# Fitting a helical minibinder to a receiver domain

The target is a response regulator receiver domain-containing protein from Bacteroidota. Its binding site combines a helical surface, where hydrophobic side chains sit beside positively charged ones, with a neighboring strand and loops. The binder is an 80-residue miniprotein that meets this site with two helices.

Target sequence: MENHNRTCIIDDDAIAIFGLKRALKSIGFTPDLSVFENGLEALEKFEKLLENGSELPSLIFIDLNMPVMDGWDFMEEFTKLIPSQKDMPEIYIMTSSMDFKDVEKAKTYGLEDNYLIKPISKEVLEGIVGSLLPYGSCLEIKGEANNL

Starting binder: SKAEYERILKSLQEEKAEIQKFERLSRVVLRDAQEAYAAEGTDALAQKIAAYESNLKFLGEERTLVQKKIERAKELIAAQ

Structure prediction before any mutation:
Amino acid sequence: MENHNRTCIIDDDAIAIFGLKRALKSIGFTPDLSVFENGLEALEKFEKLLENGSELPSLIFIDLNMPVMDGWDFMEEFTKLIPSQKDMPEIYIMTSSMDFKDVEKAKTYGLEDNYLIKPISKEVLEGIVGSLLPYGSCLEIKGEANNL
Amino acid sequence: SKAEYERILKSLQEEKAEIQKFERLSRVVLRDAQEAYAAEGTDALAQKIAAYESNLKFLGEERTLVQKKIERAKELIAAQ
């Protein structure tokens, strides 16, 4: 059975995107990565994937504060799109600052433990990726590859 | 092979340059946030400053690791 890790980053901050990409690479996690600079573009892509019978990303990092369609607007529309709760990707909310209202809203989506303050550390990412991989993680083998 | 290591070296040099690009961008954002904080010290600006300071530290560490790989690749090329 093929192990296909599809990861999506939804954030309009190029610096934050680059930092997250570097951190994922630094722990040896090299998924099939898609990047969107706003929620609307991501949502449109996901709608097309579902129409074509293709799989959605298994992991989504989404920033709350974006132009056009912010992270909470995305979450509202995305949950309407998902056929079943069992098909829901692993979603992590990213933010620059702790806001009580955002934490409470994360609880309504069952994401209170998936609320991350940017920049997201390697240790946090190792925990996230480790929970997605079976025992005997290939992550550390790839992360220590003799590329040099 | 020597050709393979030379391709890796070129890729690593490009990687380092990209990290340096984002380090420079981050320093600009940090400087602007620090100036704004000096004028109107808000919690949001303080958190942004801390975030970009952490990001710069991380990117600097990443650049150092890539530099070590560059040096290793040069050694391997020389040994061919």

All structures and binding effects here, however plausible, are computed rather than measured. Each mutant is made from the best design so far and compared with it.

## Around the target's Phe18 and Arg22

Phe58Trp enlarges a ring on the binder's second helix that rests against the target's Arg22, Ala23 and Lys122. For this mutant, the interface is predicted to bind far worse. No reliable bound arrangement emerges, so the new contacts are unknown, but tryptophan may be too bulky here.

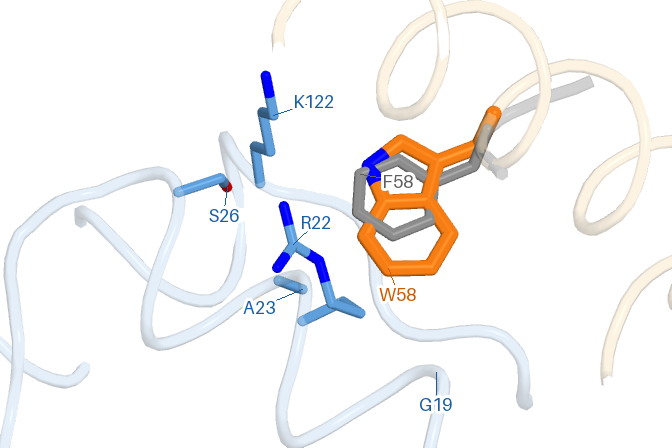
Phe58Trp overlaid on the earlier pose, with the old side chain gray, the new one orange, and target Gly19, Arg22, Ala23, Ser26 and Lys122 blue. In every panel, a dashed line is a polar contact in that particular model; the description keeps to bonds found in a majority of the models.

Ile19Lys puts a charge on the binder's first helix, where isoleucine touches the target's Phe18 and Arg22. Bearing this change, the binder is expected to bind far less strongly. Its placement becomes uncertain, plausibly because lysine gives up branched hydrophobic packing and brings a positive charge toward Arg22.

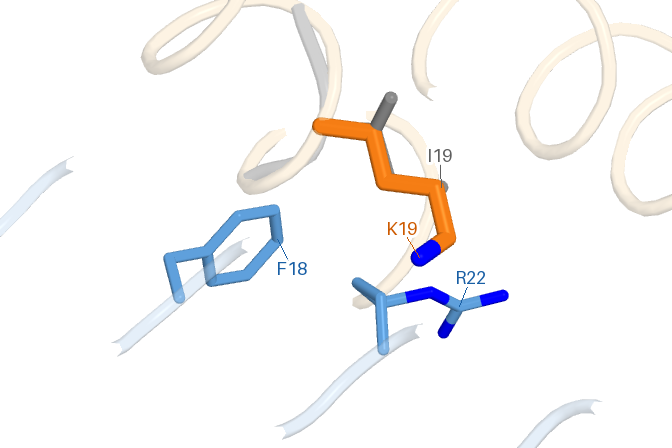
Ile19Lys overlaid on the earlier pose, beside target Phe18 and Arg22.

Glu62Met replaces a second-helix glutamate that forms a salt bridge with the target's Arg22. It renders the binder far less potent in the prediction, with no trustworthy docking. Neutral methionine cannot supply the charge pairing, which probably accounts for the loss.

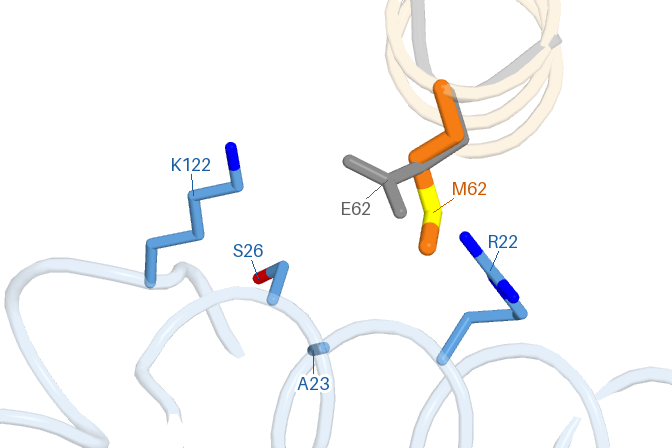
Glu62Met overlaid on the earlier pose, near target Arg22, Ala23, Ser26 and Lys122.

## The binder's loop and the helices it joins

Glu40Lys reverses a charge in the binder's loop, at a residue with no lasting target contact. Predicted affinity stands about level with that of the starting design. Lysine finds no steady partner either, suggesting that charge matters little this far from the target. The change is not kept.

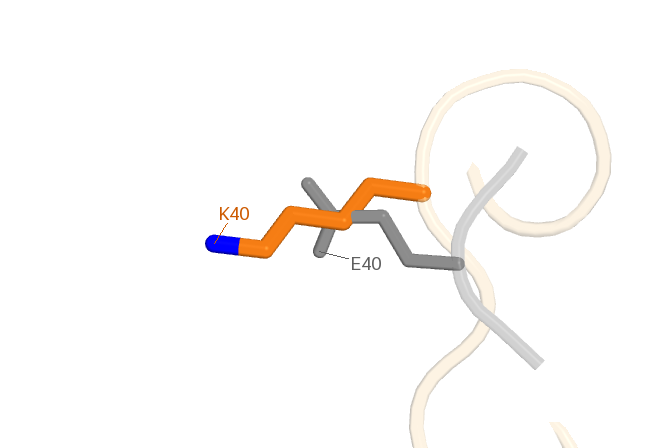
Glu40Lys, with no target residue close enough to draw.

Phe58Met swaps the binder's ring against target Arg22, Ala23 and Lys122 for a flexible hydrophobic chain. Binding is expected to fall sharply, and the complex has no dependable geometry. Since tryptophan also fares badly, the position seems to need phenylalanine's particular size and flat shape.

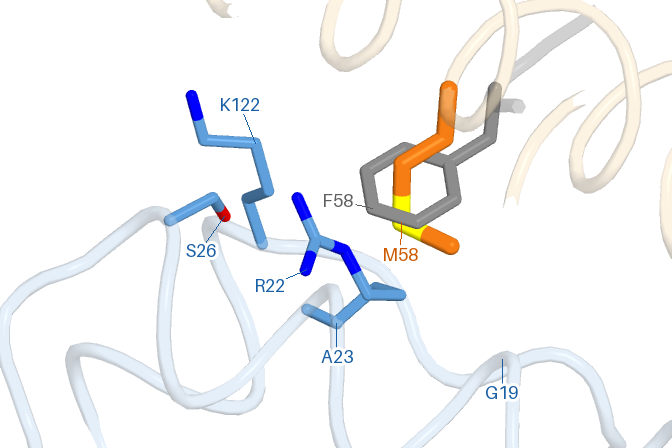
Phe58Met among target Gly19, Arg22, Ala23, Ser26 and Lys122.

Glu18Ile alters a first-helix glutamate that lies against the target's Phe18. For this mutant, the modelled interface binds far worse, and the binder cannot be placed with confidence. Isoleucine might seem a natural partner for an aromatic ring, and the contacts do not explain the result.

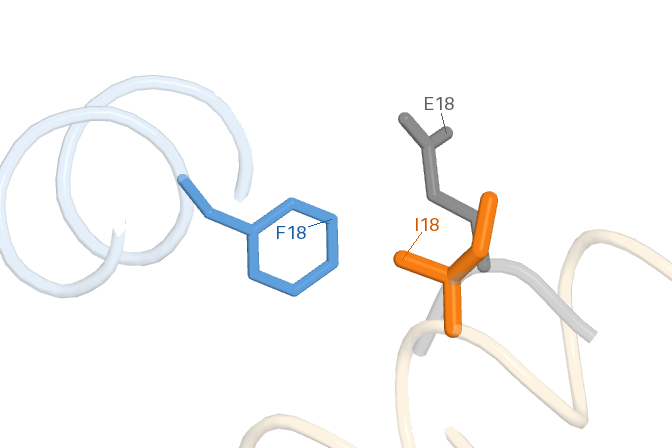
The binder's Glu18Ile beside target Phe18.

## Along the binder's second helix

Ser54Pro changes a binder serine that touches Pro119 in a target loop. With this substitution, the binder is predicted to bind more strongly. Proline keeps the Pro119 contact, while the binder's Leu59 gains one with target Arg22. Proline often disrupts helices, but here its nonpolar ring may suit Pro119 or adjust the helix favorably. This mutant becomes the best design so far.

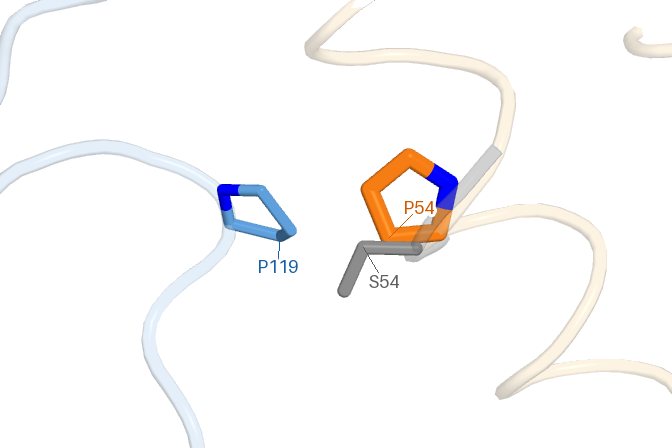
Ser54Pro beside target Pro119.

Phe58Trp is now made with Pro54 in place, again replacing the ring that meets target Arg22, Ala23 and Lys122. It leaves the binder less potent in the computed comparison. Tryptophan touches the target's Gly19, Arg22 and Ala23, but not Lys122. Elsewhere, binder Asn55 reaches target Pro119, and binder Leu59 loses Arg22. The larger ring appears to shift the helix into a poorer fit.

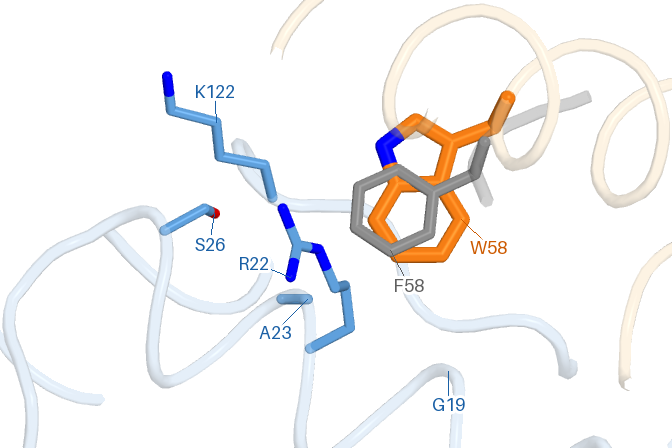
Phe58Trp among target Gly19, Arg22, Ala23, Ser26 and Lys122.

Leu59Gln introduces a polar amide where the binder's leucine sits against target Phe18 and Arg22. Predicted affinity stands far below that of the best design so far. No convincing complex results, perhaps because glutamine would have to shed water to occupy a spot suited to hydrocarbon.

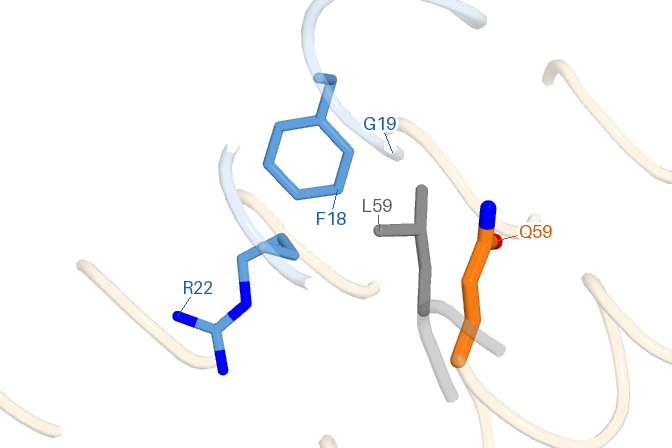
Leu59Gln near target Phe18, Gly19 and Arg22.

Gln47Leu makes the opposite exchange at a binder residue touching Ser97 in a target loop. Binding is expected to hold roughly steady. Leucine still meets Ser97, so this contact apparently does not depend on the amide. Glutamine stays.

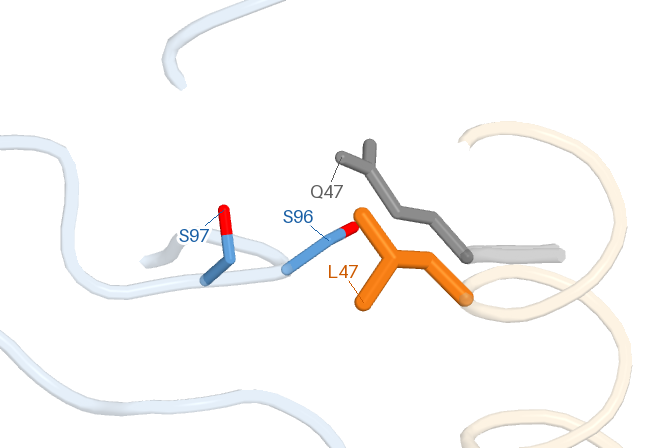
Gln47Leu beside target Ser96 and Ser97.

## Along the binder's first helix

Ser26Val places a branched hydrophobic side chain where the binder's serine only grazes target Ile15. For this mutant, the interface is computed to bind worse. Valine does settle against Ile15, but binder Val29 loses its own contact with Ile15, and binder Leu59 parts from target Arg22. The added bulk may buy local packing at the expense of the wider fit.

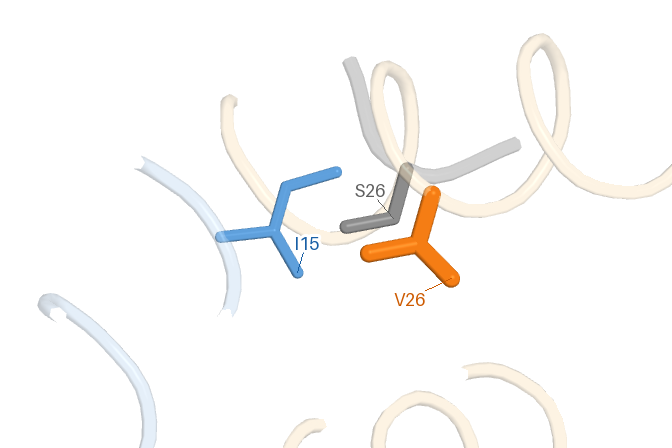
The binder's Ser26Val beside target Ile15.

Gln34Arg adds a positive charge farther along this helix, at a position without persistent target contact. Bearing it, the binder is predicted to hold the target more strongly. Arginine has no steady partner on the target either, so the contacts leave the gain unexplained. Arg34 is carried forward alongside Pro54.

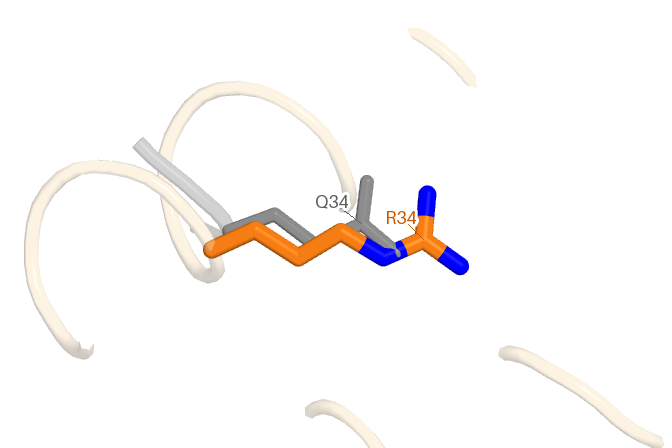
Gln34Arg, with no target residue near enough to show.

## From the target's Arg22 across to its loops

Glu62Arg reverses the charge of the binder residue that lies against target Arg22 and forms a salt bridge with it. The change renders the modelled binder far less potent, with no clear bound position. Repulsion between the arginines may contribute, but neutral methionine was also very costly, which points to the missing negative charge as the shared cause.

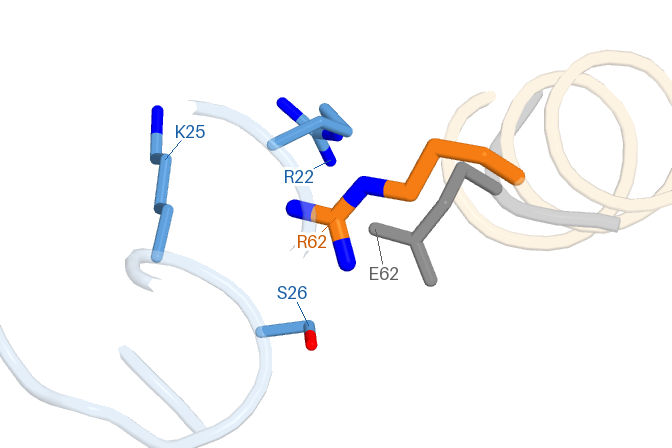
Glu62Arg overlaid on the earlier pose, near target Arg22, Lys25 and Ser26.

Gln47Ile replaces a binder glutamine that, in the best design so far, both touches target Ser97 and hydrogen-bonds to it. Computed affinity stands about level with that design's. Isoleucine gives up the hydrogen bond and rests against target Ser96 and Ser97. As with leucine, nonpolar packing seems an adequate substitute with no clear advantage, and glutamine remains.

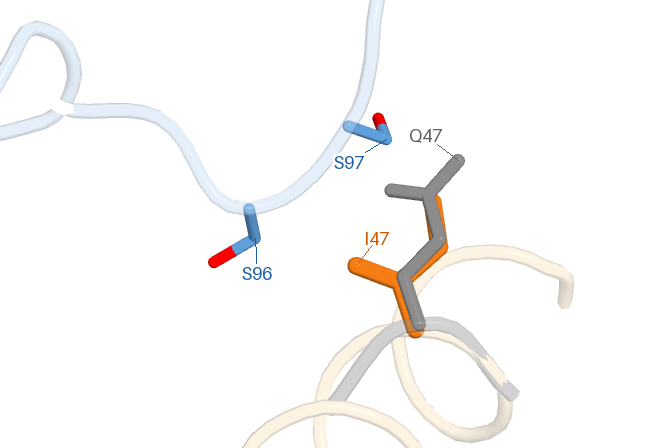
Gln47Ile beside target Ser96 and Ser97.

Asn55Phe puts an aromatic ring on the binder's second helix, where asparagine just brushes the target's Ile15, Gly19 and Pro119. Binding is expected to rise greatly. Phenylalanine nestles against those residues and target Ile120, bridging the target's helix and loop. Glycine has no side chain, so the ring probably fills a hydrophobic hollow over Gly19 that the smaller, polar asparagine left open.

Other contacts shift too. Binder Gln47 hydrogen-bonds to the backbone of target Met98, binder Ala51 meets target Ile117, and binder Tyr52 reaches target Pro119 while losing its hydrogen bond to target Asp13. The binder's Ile8 and Val29 let go of the target's Leu148 and Ile15, respectively. Phe55 is carried forward.

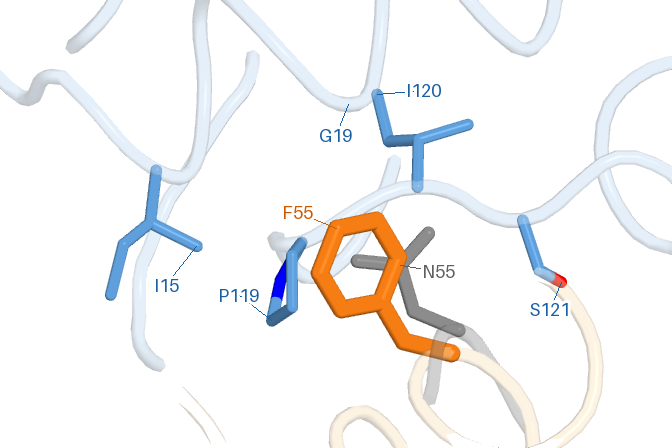
Asn55Phe with the old binder overlaid on the new pose, among target Ile15, Gly19, Pro119, Ile120 and Ser121.

Lys48Ser shortens and neutralizes a second-helix side chain that only skims the target's Ser96. For this mutant, the interface is predicted to bind much as before. Serine makes the same glancing contact, suggesting that neither length nor charge contributes much here. Lysine stays.

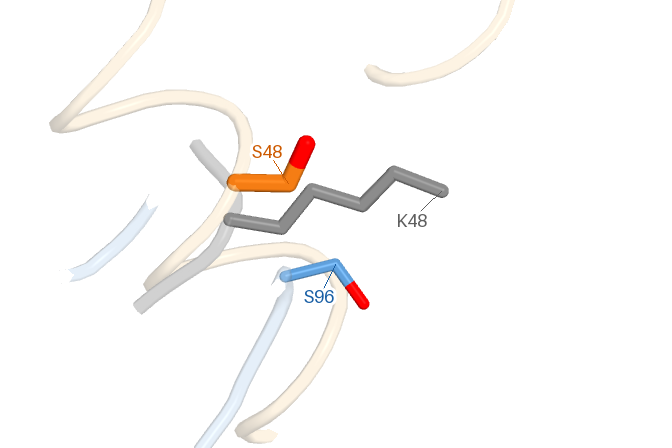
Lys48Ser near target Ser96.

## What this target wants from a binder

The best design overall is Gln34Arg + Ser54Pro + Asn55Phe. It is predicted to bind far better than the starting design, with a confidently modelled interface.

Final binder: SKAEYERILKSLQEEKAEIQKFERLSRVVLRDAREAYAAEGTDALAQKIAAYEPFLKFLGEERTLVQKKIERAKELIAAQ

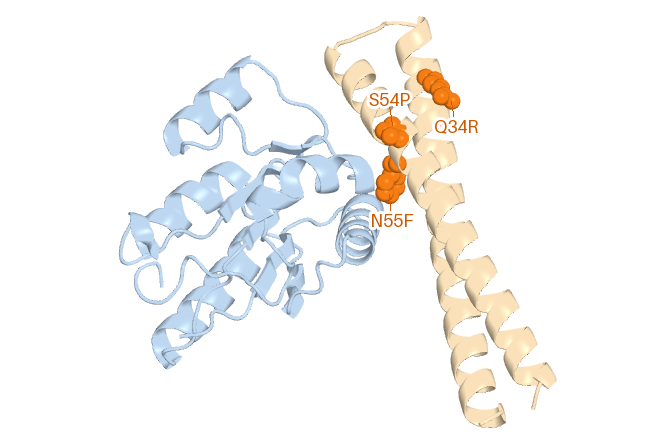
The final complex, with the target pale blue, the binder pale orange, and side chains that differ from the start as orange spheres.

The predictions favor an aromatic core on the binder. Phe55 spans the space between the target's Ile15 and Gly19 and its Pro119 loop, flanked by binder Tyr52. Binder position 58, against target Arg22, Ala23 and Lys122, prefers phenylalanine to tryptophan or methionine. The binder's Phe22 and Leu25 also cover target Ile15, though they and Tyr52 were never varied.

Around the target's Arg22, the predictions favor negative charge together with hydrophobic packing. The binder's Glu15 and Glu62 supply salt bridges, and Ile19 lies against the arginine. Binder Leu59 and Glu18 are worth preserving as well. So are Pro54 and Arg34, although neither is among the final design's steady contacts. Binder positions 40, 47 and 48 tolerate the substitutions tried.

The predictions argue against removing the acid at binder position 62, putting polar side chains at 19 or 59, and assuming that more hydrophobicity always helps, since isoleucine at 18 and valine at 26 both weaken modelled binding. Added bulk does best where the target appears to have room for it.